Designing a minibinder against a Paenibacillus methylamine utilization protein

A tyrosine on one of the target's helices marks this binding site, offering a broad ring for packing and a hydroxyl for hydrogen bonding. With it come other nonpolar side chains, several aspartates and a short loop. The target is a methylamine utilization protein from Paenibacillus, possibly a single domain of it, and the binder has 64 residues. Every structure and binding outcome here comes from computation, not experiment.

Target sequence: MGTSTNKKKEDVGLPVGSSLPSQEIQAFTGELCQLDELDKPSIMIFISMYCSFCIDLLPHLSQIQQEHSDYQLMLFSTGDDDDHRDMIEYFKWNFPVFHMDQSEMENWFNIIQMPFMLVTNQHKVICKGVAYDAVGAAQLISNV

Starting binder sequence: QQEEEEEENFEYFDYRREDLAEAAARFLASILELNRKNGMSEEEMARAFRLAMKLYRKLLKALQ

Predicted starting complex, target first:
């Protein structure tokens, strides 16, 4: 019986309760972040520049940060320096933007669906899921 | 032996500029809705549209 039913649904993203990986990353503006020492509450959003839902999400990121001001939003994007510069200059974001290749998102975070959100505290995942706009992000966080 | 690939044959699409403009207009519409109370100047709208055109053009080119 080769059919894989819904019995075991593939779980995308780091499991709730697990620690962030022991990687050090650098934001476009130069800030360094050691992920397994990221203790402040954080909203990590992962996007690809080759995903139209992800580009559609960009205008909503400021609202997400403003509505959840006790969290630090962090954007991880496959974009190059020109992409990130253009977005930051236009939107005037006050949160860090990090370059991350698709393979790094998959290998370090088990993320294969986008746009994807991980919410963390004390370097552990407290909720996760796909979020297409500010309403979806709020729904994920309300389950915390 | 034959390789199936498609290949991607891209025919050409006659990529009309309007397809990019339609995607960029959708992006602008989101920004306009988010700024409904304060409104947007023509210059602000043009910047949003140019950003959207740049991002969607890159995406659409990769999908060819």
């Amino acid at each position: 019986m080769g059919t894989s039913t819904n019995k075991k649904k593939e779980d995308v993203g780091l499991p709730v309760g697990s620690s962030l990986p022991s990687q050090e990353i650098q934001a476009f503006t130069g800030e360094l972040c050691q992920l397994d020492e990221l203790d402040k509450p954080s909203i990590m959003i992962f996007i690809s520049m080759y995903c139209s839902f992800c580009i559609d999400l960009l205008p909503h990121l400021s609202q997400i940060q403003q509505e959840h001001s006790d969290y630090q939003l962090m954007l991880f994007s496959t974009g190059d320096d020109d992409d990130h510069r253009d977005m930051i200059e236009y939107f005037k974001w006050n949160f860090p933007v990090f370059h991350m290749d698709q393979s790094e998102m998959e290998n370090w975070f088990n993320i294969i669906q986008m746009p994807f959100m991980l919410v963390t505290n004390q370097h552990k995942v407290i909720c996760k899921g796909v979020a297409y706009d500010a309403v979806g992000a709020a729904q994920l966080i309300s389950n915390v | 032996q034959q390789e199936e690939e498609e290949e991607e044959n891209f025919e050409y699409f006659d990529y009309r500029r309007e397809d990019l403009a339609e995607a960029a207009a959708r992006f602008l519409a989101s920004i306009l809705e988010l700024n409904r109370k304060n409104g947007m100047s023509e210059e602000e709208m043009a910047r949003a549209f140019r950003l959207a055109m740049k991002l969607y053009r890159k995406l659409l080119k990769a999908l060819q």

The binder's first helix lies against the target's Asp56, Pro59 and His60. Its second runs from the target's Tyr90, past Asp86, Asp83 and Ile55, to the loop bearing Tyr50. Each trial makes substitutions in the working design, the best binder so far, and is compared with it.

Trial 1. Leucine 55 to phenylalanine enlarges a second-helix residue that packs on the target's Ile55. Predicted recognition of the target is poorer than in the working design, and leucine stays. The ring reaches the target's Met49, Leu58 and Met87 as well, and binder Lys54 gains a salt bridge to Asp83, but binder Leu59 loses Ile55. The added bulk may come at a cost to neighboring packing in this setting.

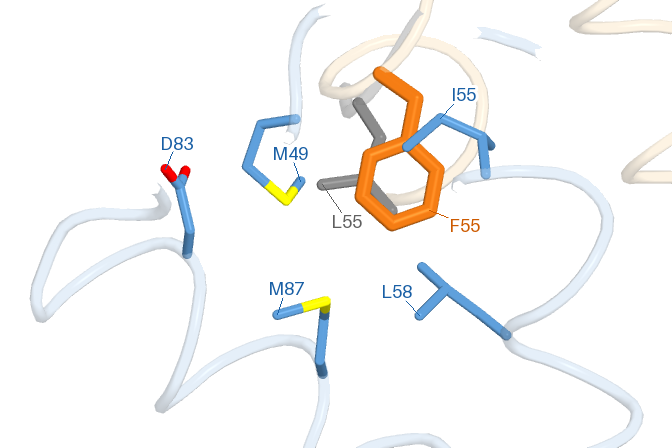
Leucine 55 to phenylalanine, with the old side chain in gray, the new one in orange and the target's Met49, Ile55, Leu58, Asp83 and Met87 in blue. Dashes in these pictures mark polar contacts in a single prediction; the text counts only contacts that most of the models share.

Trial 2. Leucine 59 to isoleucine moves the branch point of a second-helix side chain that touches the target's Tyr50, Cys51, Ser52 and Ile55. Computed binding is essentially unchanged, so the substitution is not adopted. Isoleucine keeps the first three partners and loses Ile55, while binder Tyr56 picks up the target's Ser52. Either aliphatic shape seems able to cover this loop.

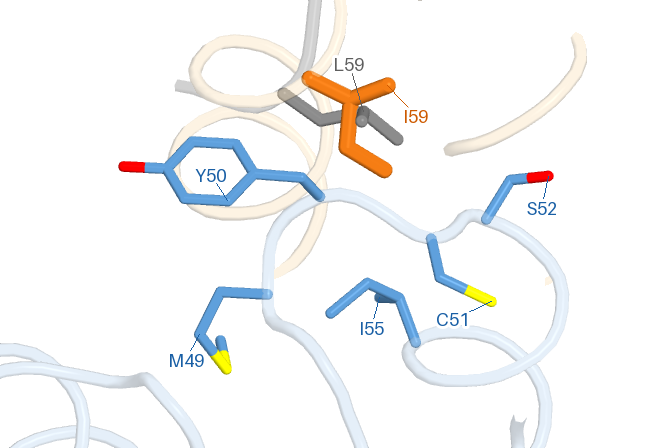
Leucine 59 to isoleucine, beside the target's Tyr50, Cys51, Ser52 and Ile55.

Trial 3. Lysine 58 to arginine preserves the charge of a second-helix residue that forms salt bridges with the target's Asp80 and Asp83. The prediction is a large loss of binding, and lysine is retained. Arginine keeps Asp83 and packs on the target's Tyr50, but gives up Asp80. The binder shifts, its Lys54 pairing with Asp83, its Leu34 leaving His60 and its Leu51 leaving Asp86. Matching the charge is apparently not enough.

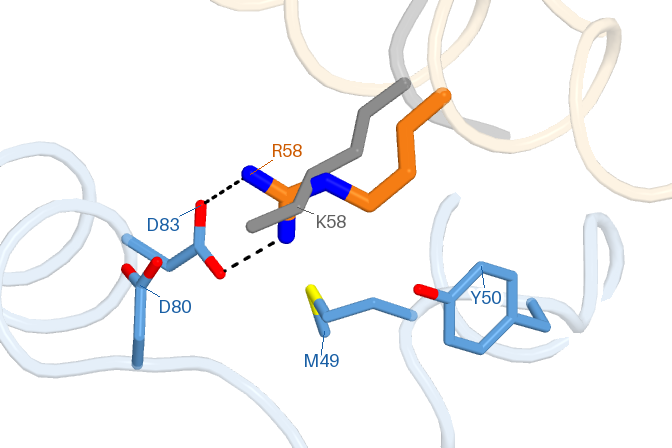
Lysine 58 to arginine, with the target's Met49, Tyr50, Asp80 and Asp83.

Trial 4. Serine 30 to valine alters a small first-helix residue resting on the target's Pro59. Applied to this binder, the substitution is predicted to be strongly detrimental, and it is discarded. The variant has no reliable bound arrangement, so its contacts cannot be read. Valine branches close to the backbone and lacks a hydroxyl, either of which could be a handicap at this close approach.

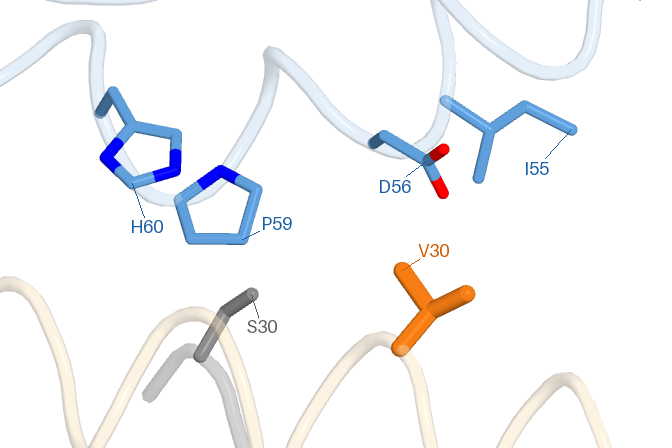
Serine 30 to valine, overlaid on the earlier pose near the target's Asp56, Pro59 and His60.

Trial 5. Three second-helix substitutions come together: arginine 47 to tyrosine, leucine 55 to tyrosine and leucine 59 to tyrosine. The original residues pack on the target's Tyr90, on Ile55, and on Ile55 and the Tyr50 loop, respectively. Compared with the working design, the variant shows a large loss of predicted affinity and is dropped. Its placement on the target is uncertain. Three new rings may crowd the interface, though none can be blamed individually.

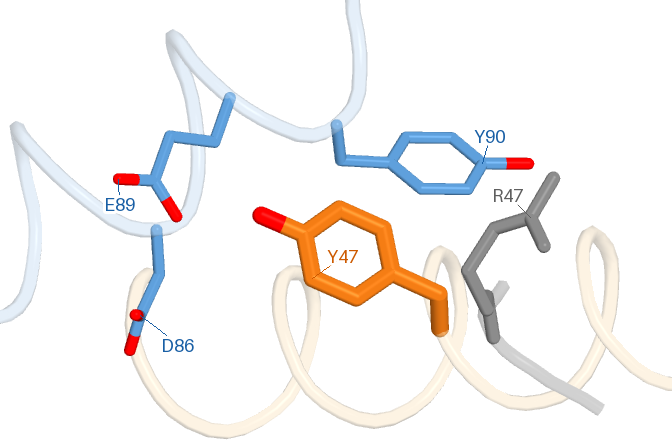
Arginine 47 to tyrosine, overlaid on the earlier pose near the target's Asp86, Glu89 and Tyr90.

Trial 6. Arginine 47 to alanine removes most of a second-helix side chain that packs on the target's Tyr90. Modelled recognition is about equal to that of the working design, which keeps its arginine. Alanine still touches Tyr90, and a backbone hydrogen bond appears between binder Glu44 and that tyrosine. The long, charged end of arginine therefore seems dispensable.

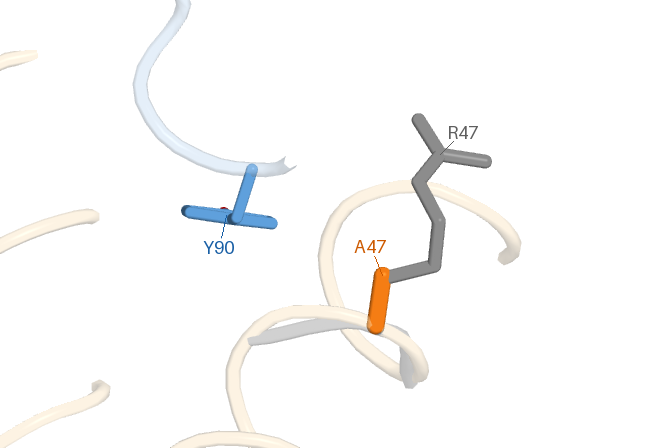
Arginine 47 to alanine, next to the target's Tyr90.

Trial 7. Alanine 48 to tryptophan replaces a second-helix methyl group that also lies against the target's Tyr90. The expected change in binding is a steep decrease, so alanine stays. No dependable complex emerges. The helix probably passes too close to the tyrosine to leave room for an indole ring.

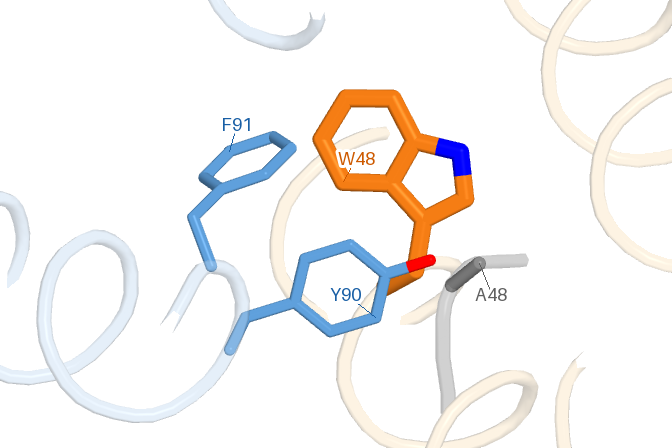
Alanine 48 to tryptophan, with the target's Tyr90 and Phe91.

Trial 8. Phenylalanine 27 to isoleucine, in the first helix, accompanies tyrosine 56 to isoleucine and leucine 59 to glutamine in the second. All three original residues touch the target's Ile55. The phenylalanine also meets Pro59 and Phe91, the tyrosine hydrogen-bonds to Asp56, and the leucine covers the Tyr50 loop. The computed result is a large loss, and the set is rejected. The binder finds no well-defined position, plausibly because so much nonpolar cover around Ile55 goes at once.

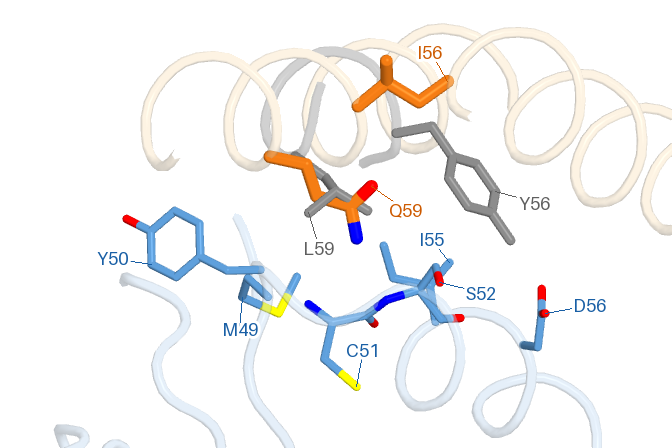
Leucine 59 to glutamine and tyrosine 56 to isoleucine, with the target's Tyr50, Ser52, Ile55 and Asp56.

Trial 9. Lysine 58 to phenylalanine puts a neutral ring in place of the second-helix partner of the target's Asp80 and Asp83. This is predicted to harm binding severely, and lysine remains. The modelled complex is too uncertain to interpret. A phenyl ring cannot form salt bridges, so it would likely leave those carboxylates without a complementary charge.

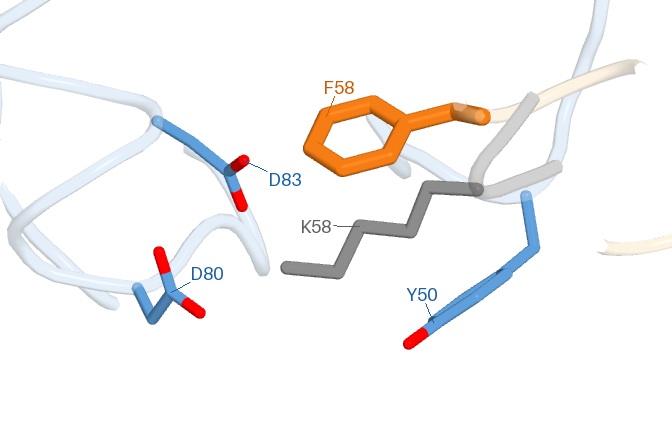
Lysine 58 to phenylalanine, overlaid on the earlier pose near the target's Tyr50, Asp80 and Asp83.

Trial 10. Phenylalanine 27 to tryptophan enlarges the first-helix ring that packs on the target's Ile55, Pro59 and Phe91. The variant has much lower predicted affinity than the working design and is set aside. Tryptophan keeps those partners and even hydrogen-bonds to the backbone of Ile55, although binder Leu59 loses its contact with that residue. These changes hardly explain so large a drop, but the patch may be sensitive to side-chain shape.

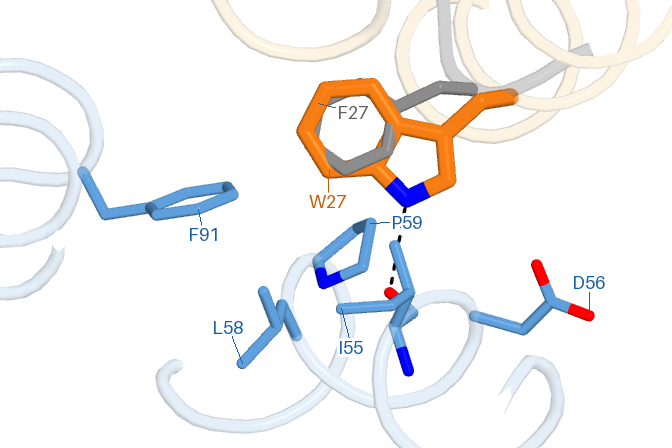
Phenylalanine 27 to tryptophan, among the target's Ile55, Leu58, Pro59 and Phe91.

Trial 11. The second helix receives glutamate 44 to leucine, alanine 48 to lysine and lysine 58 to proline. The glutamate only grazes the target's Tyr90, the alanine packs on it, and the lysine pairs with Asp80 and Asp83. Predicted recognition is far poorer, and none is kept. No trustworthy pose is obtained. Proline removes a charge and tends to break helices, while lysine may crowd Tyr90, but these effects cannot be separated.

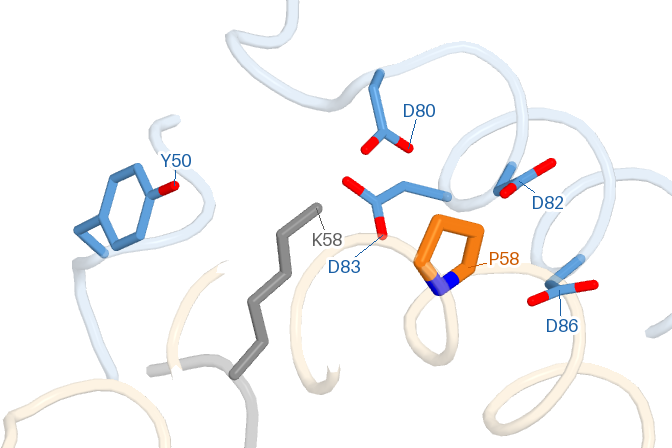
Lysine 58 to proline, overlaid on the earlier pose near the target's Asp80, Asp83 and Asp86.

Trial 12. Leucine 34 to methionine changes a first-helix residue packed on the target's Pro59 and His60. Computed binding decreases, and leucine is retained. Methionine makes only glancing contact with those residues and with the target's Gln63. Its flexible, unbranched chain probably settles less snugly on this surface.

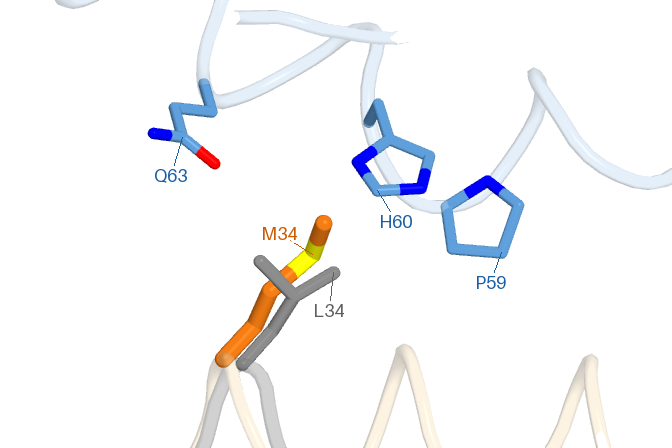
Leucine 34 to methionine, with the target's Pro59, His60 and Gln63.

Trial 13. Arginine 50 to glutamine removes a charge from a second-helix position that has no persistent contact with the target. The prediction is a gain in binding, and this variant becomes the working design. Glutamine makes no lasting contact either, so the interface offers no explanation. An indirect effect, perhaps less repulsion along a helix rich in positive charge, is possible.

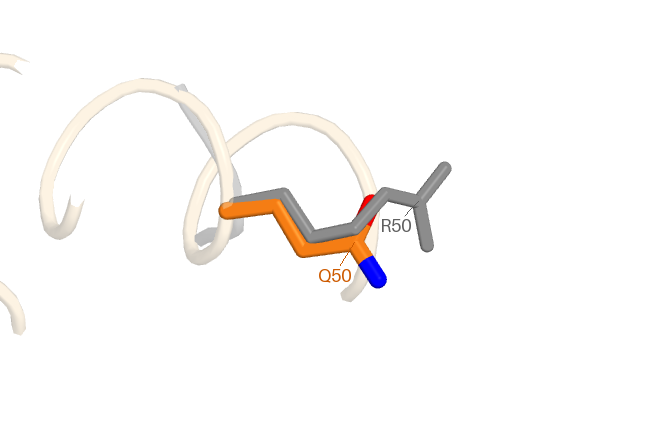
Arginine 50 to glutamine, with no target residue near enough to be drawn.

Trial 14. Lysine 58 to arginine is now made in the binder carrying Gln50, where the lysine still pairs with the target's Asp80 and Asp83. The substitution is predicted to be strongly detrimental and is not carried forward. This time arginine holds both salt bridges and packs on the target's Met49 and Tyr50. The contacts do not account for the result, which also suggests that losing Asp80 is not the whole explanation in trial 3.

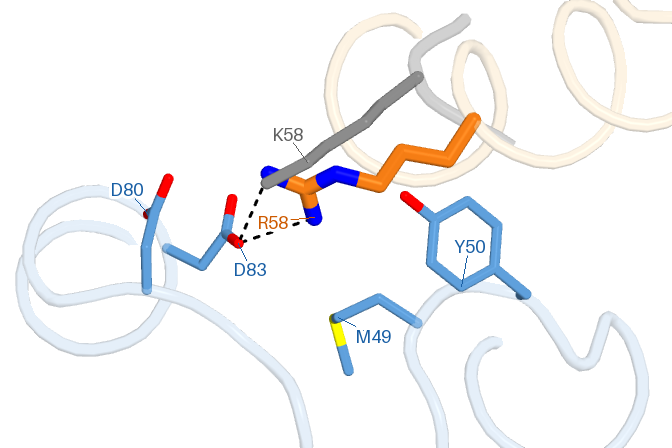
Lysine 58 to arginine, beside the target's Met49, Tyr50, Asp80 and Asp83.

Trial 15. Arginine 47 to isoleucine, leucine 51 to arginine and leucine 55 to tyrosine all fall on the second helix. The arginine touches the target's Tyr90, the first leucine meets Asp86, Tyr90 and Phe91, and the second now packs on Met49 and Ile55. Against the working design, the variant shows a large loss of expected affinity and is discarded. Its binding mode is unresolved. Introducing a charge and a hydroxyl into largely nonpolar packing is a possible cause.

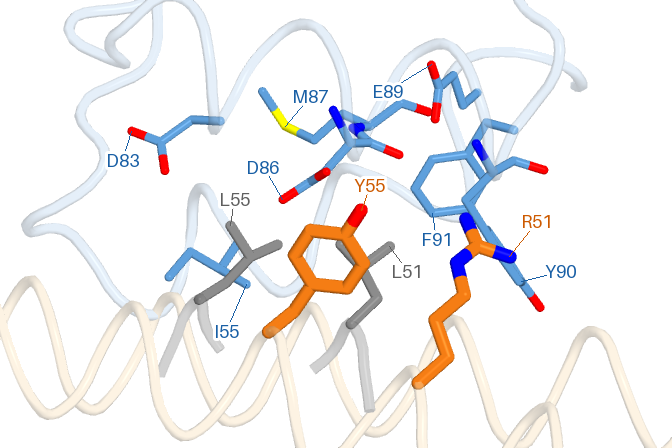
Leucine 55 to tyrosine and leucine 51 to arginine, overlaid on the earlier pose near the target's Ile55, Met87, Tyr90 and Phe91.

Trial 16. Leucine 51 to alanine shortens the second-helix side chain lying against the target's Asp86, Tyr90 and Phe91. Modelled recognition is far poorer, so leucine stays. The binder no longer takes up a reliable position. Because this substitution stands alone, it points to the leucine as an anchor, probably filling space beside the aromatic rings that a methyl group cannot.

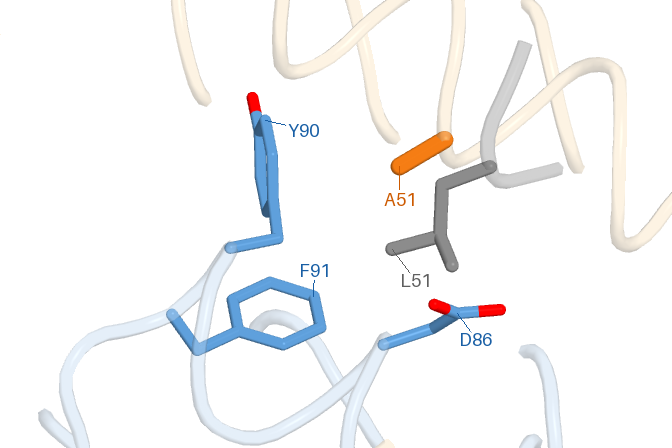
Leucine 51 to alanine, overlaid on the earlier pose near the target's Asp86, Tyr90 and Phe91.

Trial 17. Alanine 23 to histidine, in the first helix, joins leucine 55 to phenylalanine and lysine 58 to arginine in the second. The alanine has no consistent target contact, the leucine packs on the target's Met49 and Ile55, and the lysine pairs with Asp80 and Asp83. Predicted binding increases, and all three enter the working design. His23 packs on the target's Ser52, Phe53 and Asp56 and hydrogen-bonds to Asp56. Phe55 extends to Leu58 and Met87, while Arg58 trades Asp80 for Tyr50. Elsewhere, binder Ser30 hydrogen-bonds to His60, Glu44 makes a backbone hydrogen bond with Tyr90, and Lys54 pairs with Asp83, although Leu59 leaves Cys51. Phe55 and Arg58 each lowered predicted binding alone, so the histidine may outweigh their cost, or the three may fit better together.

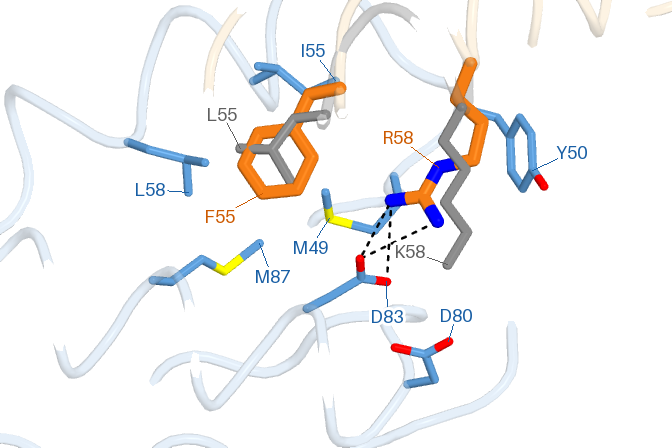
Leucine 55 to phenylalanine and lysine 58 to arginine, with the target's Met49, Tyr50, Ile55, Leu58, Asp83 and Met87.

Trial 18. Histidine 23 to serine shrinks the first-helix residue that packs on the target's Ser52, Phe53 and Asp56 and hydrogen-bonds to Asp56. The computed outcome is a loss, and histidine is kept. Serine still hydrogen-bonds to Asp56 and adds a bond to the backbone of Ser52, but the packing disappears, as does a bond from binder Tyr56 to the Asp56 backbone. The histidine ring thus appears to supply something that hydrogen bonding alone does not.

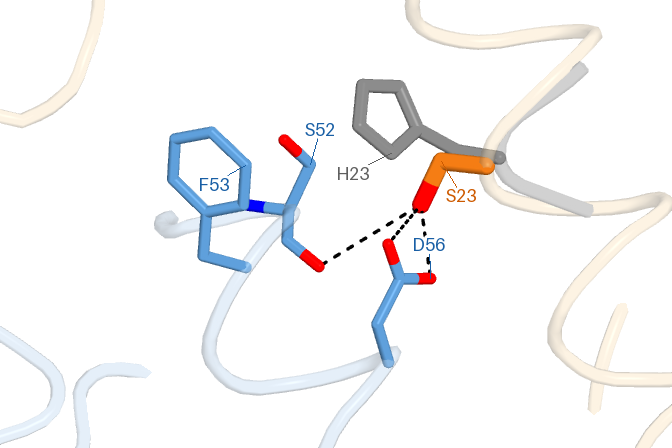
Histidine 23 to serine, with the target's Ser52, Phe53 and Asp56.

Trial 19. Glutamate 7 to valine, in a loop without steady target contact, is combined with phenylalanine 27 to isoleucine and alanine 48 to glycine. The phenylalanine packs on the target's Ile55, Leu58, Pro59 and Phe91, and the alanine on Tyr90. The set is predicted to be highly detrimental and is rejected. Val7 stays clear of the target, Ile27 reaches only Ile55, and Gly48 scarcely meets Tyr90. As the binder shifts, its Ile31 leaves Pro59, Leu51 leaves Phe91, and Tyr56 loses its bond to the Asp56 backbone. Thinner packing on both helices is the likely cause, though no substitution is isolated.

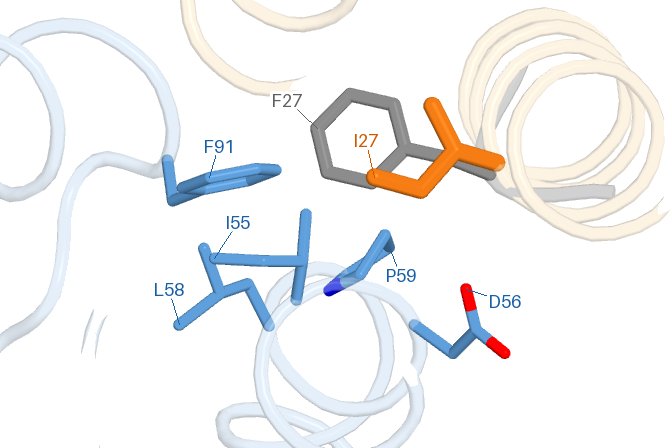
Phenylalanine 27 to isoleucine, with the target's Ile55, Leu58, Pro59 and Phe91.

The best design overall is that of trial 17, carrying His23, Gln50, Phe55 and Arg58. Its interface is modelled with confidence, and its predicted binding is far better than that of the starting binder.

Final binder sequence: QQEEEEEENFEYFDYRREDLAEHAARFLASILELNRKNGMSEEEMARAFQLAMKFYRRLLKALQ

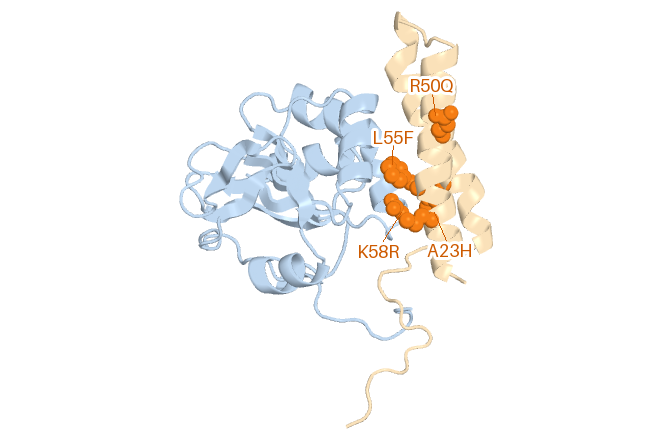
The whole final complex, with the target in pale blue, the binder in pale orange and the side chains that differ from the start as orange spheres.

For this target, the predictions favor closely fitted nonpolar side chains over its Ile55, Pro59, Tyr90 and Phe91. On the binder, that means phenylalanine at 27 and leucine at 51, supported by Ile31, with leucine preferred to methionine at 34. Small residues suit the close approaches, serine at 30 against Pro59 and alanine at 48 against Tyr90. Position 47 tolerates alanine, and position 59 accepts leucine or isoleucine.

Around this core, the predictions favor polar partners for the target's aspartates. Binder His23, Arg26 and Tyr56 engage Asp56, with the histidine also packing on Ser52 and Phe53, while Lys54 and a positive residue at 58 face the patch around Asp83. In the final model, the binder's unaltered loop residues Asp14 and Tyr15 also meet the target around Ser52. Away from the interface, glutamine is preferred to arginine at 50.

The changes to avoid, on these predictions, are extra bulk at 27, 30 or 48, trimming Leu51, and replacing the charge at 58 with a nonpolar ring. Phe55 and Arg58 are favored only in combination with His23, and additional contacts alone do not assure better predicted binding.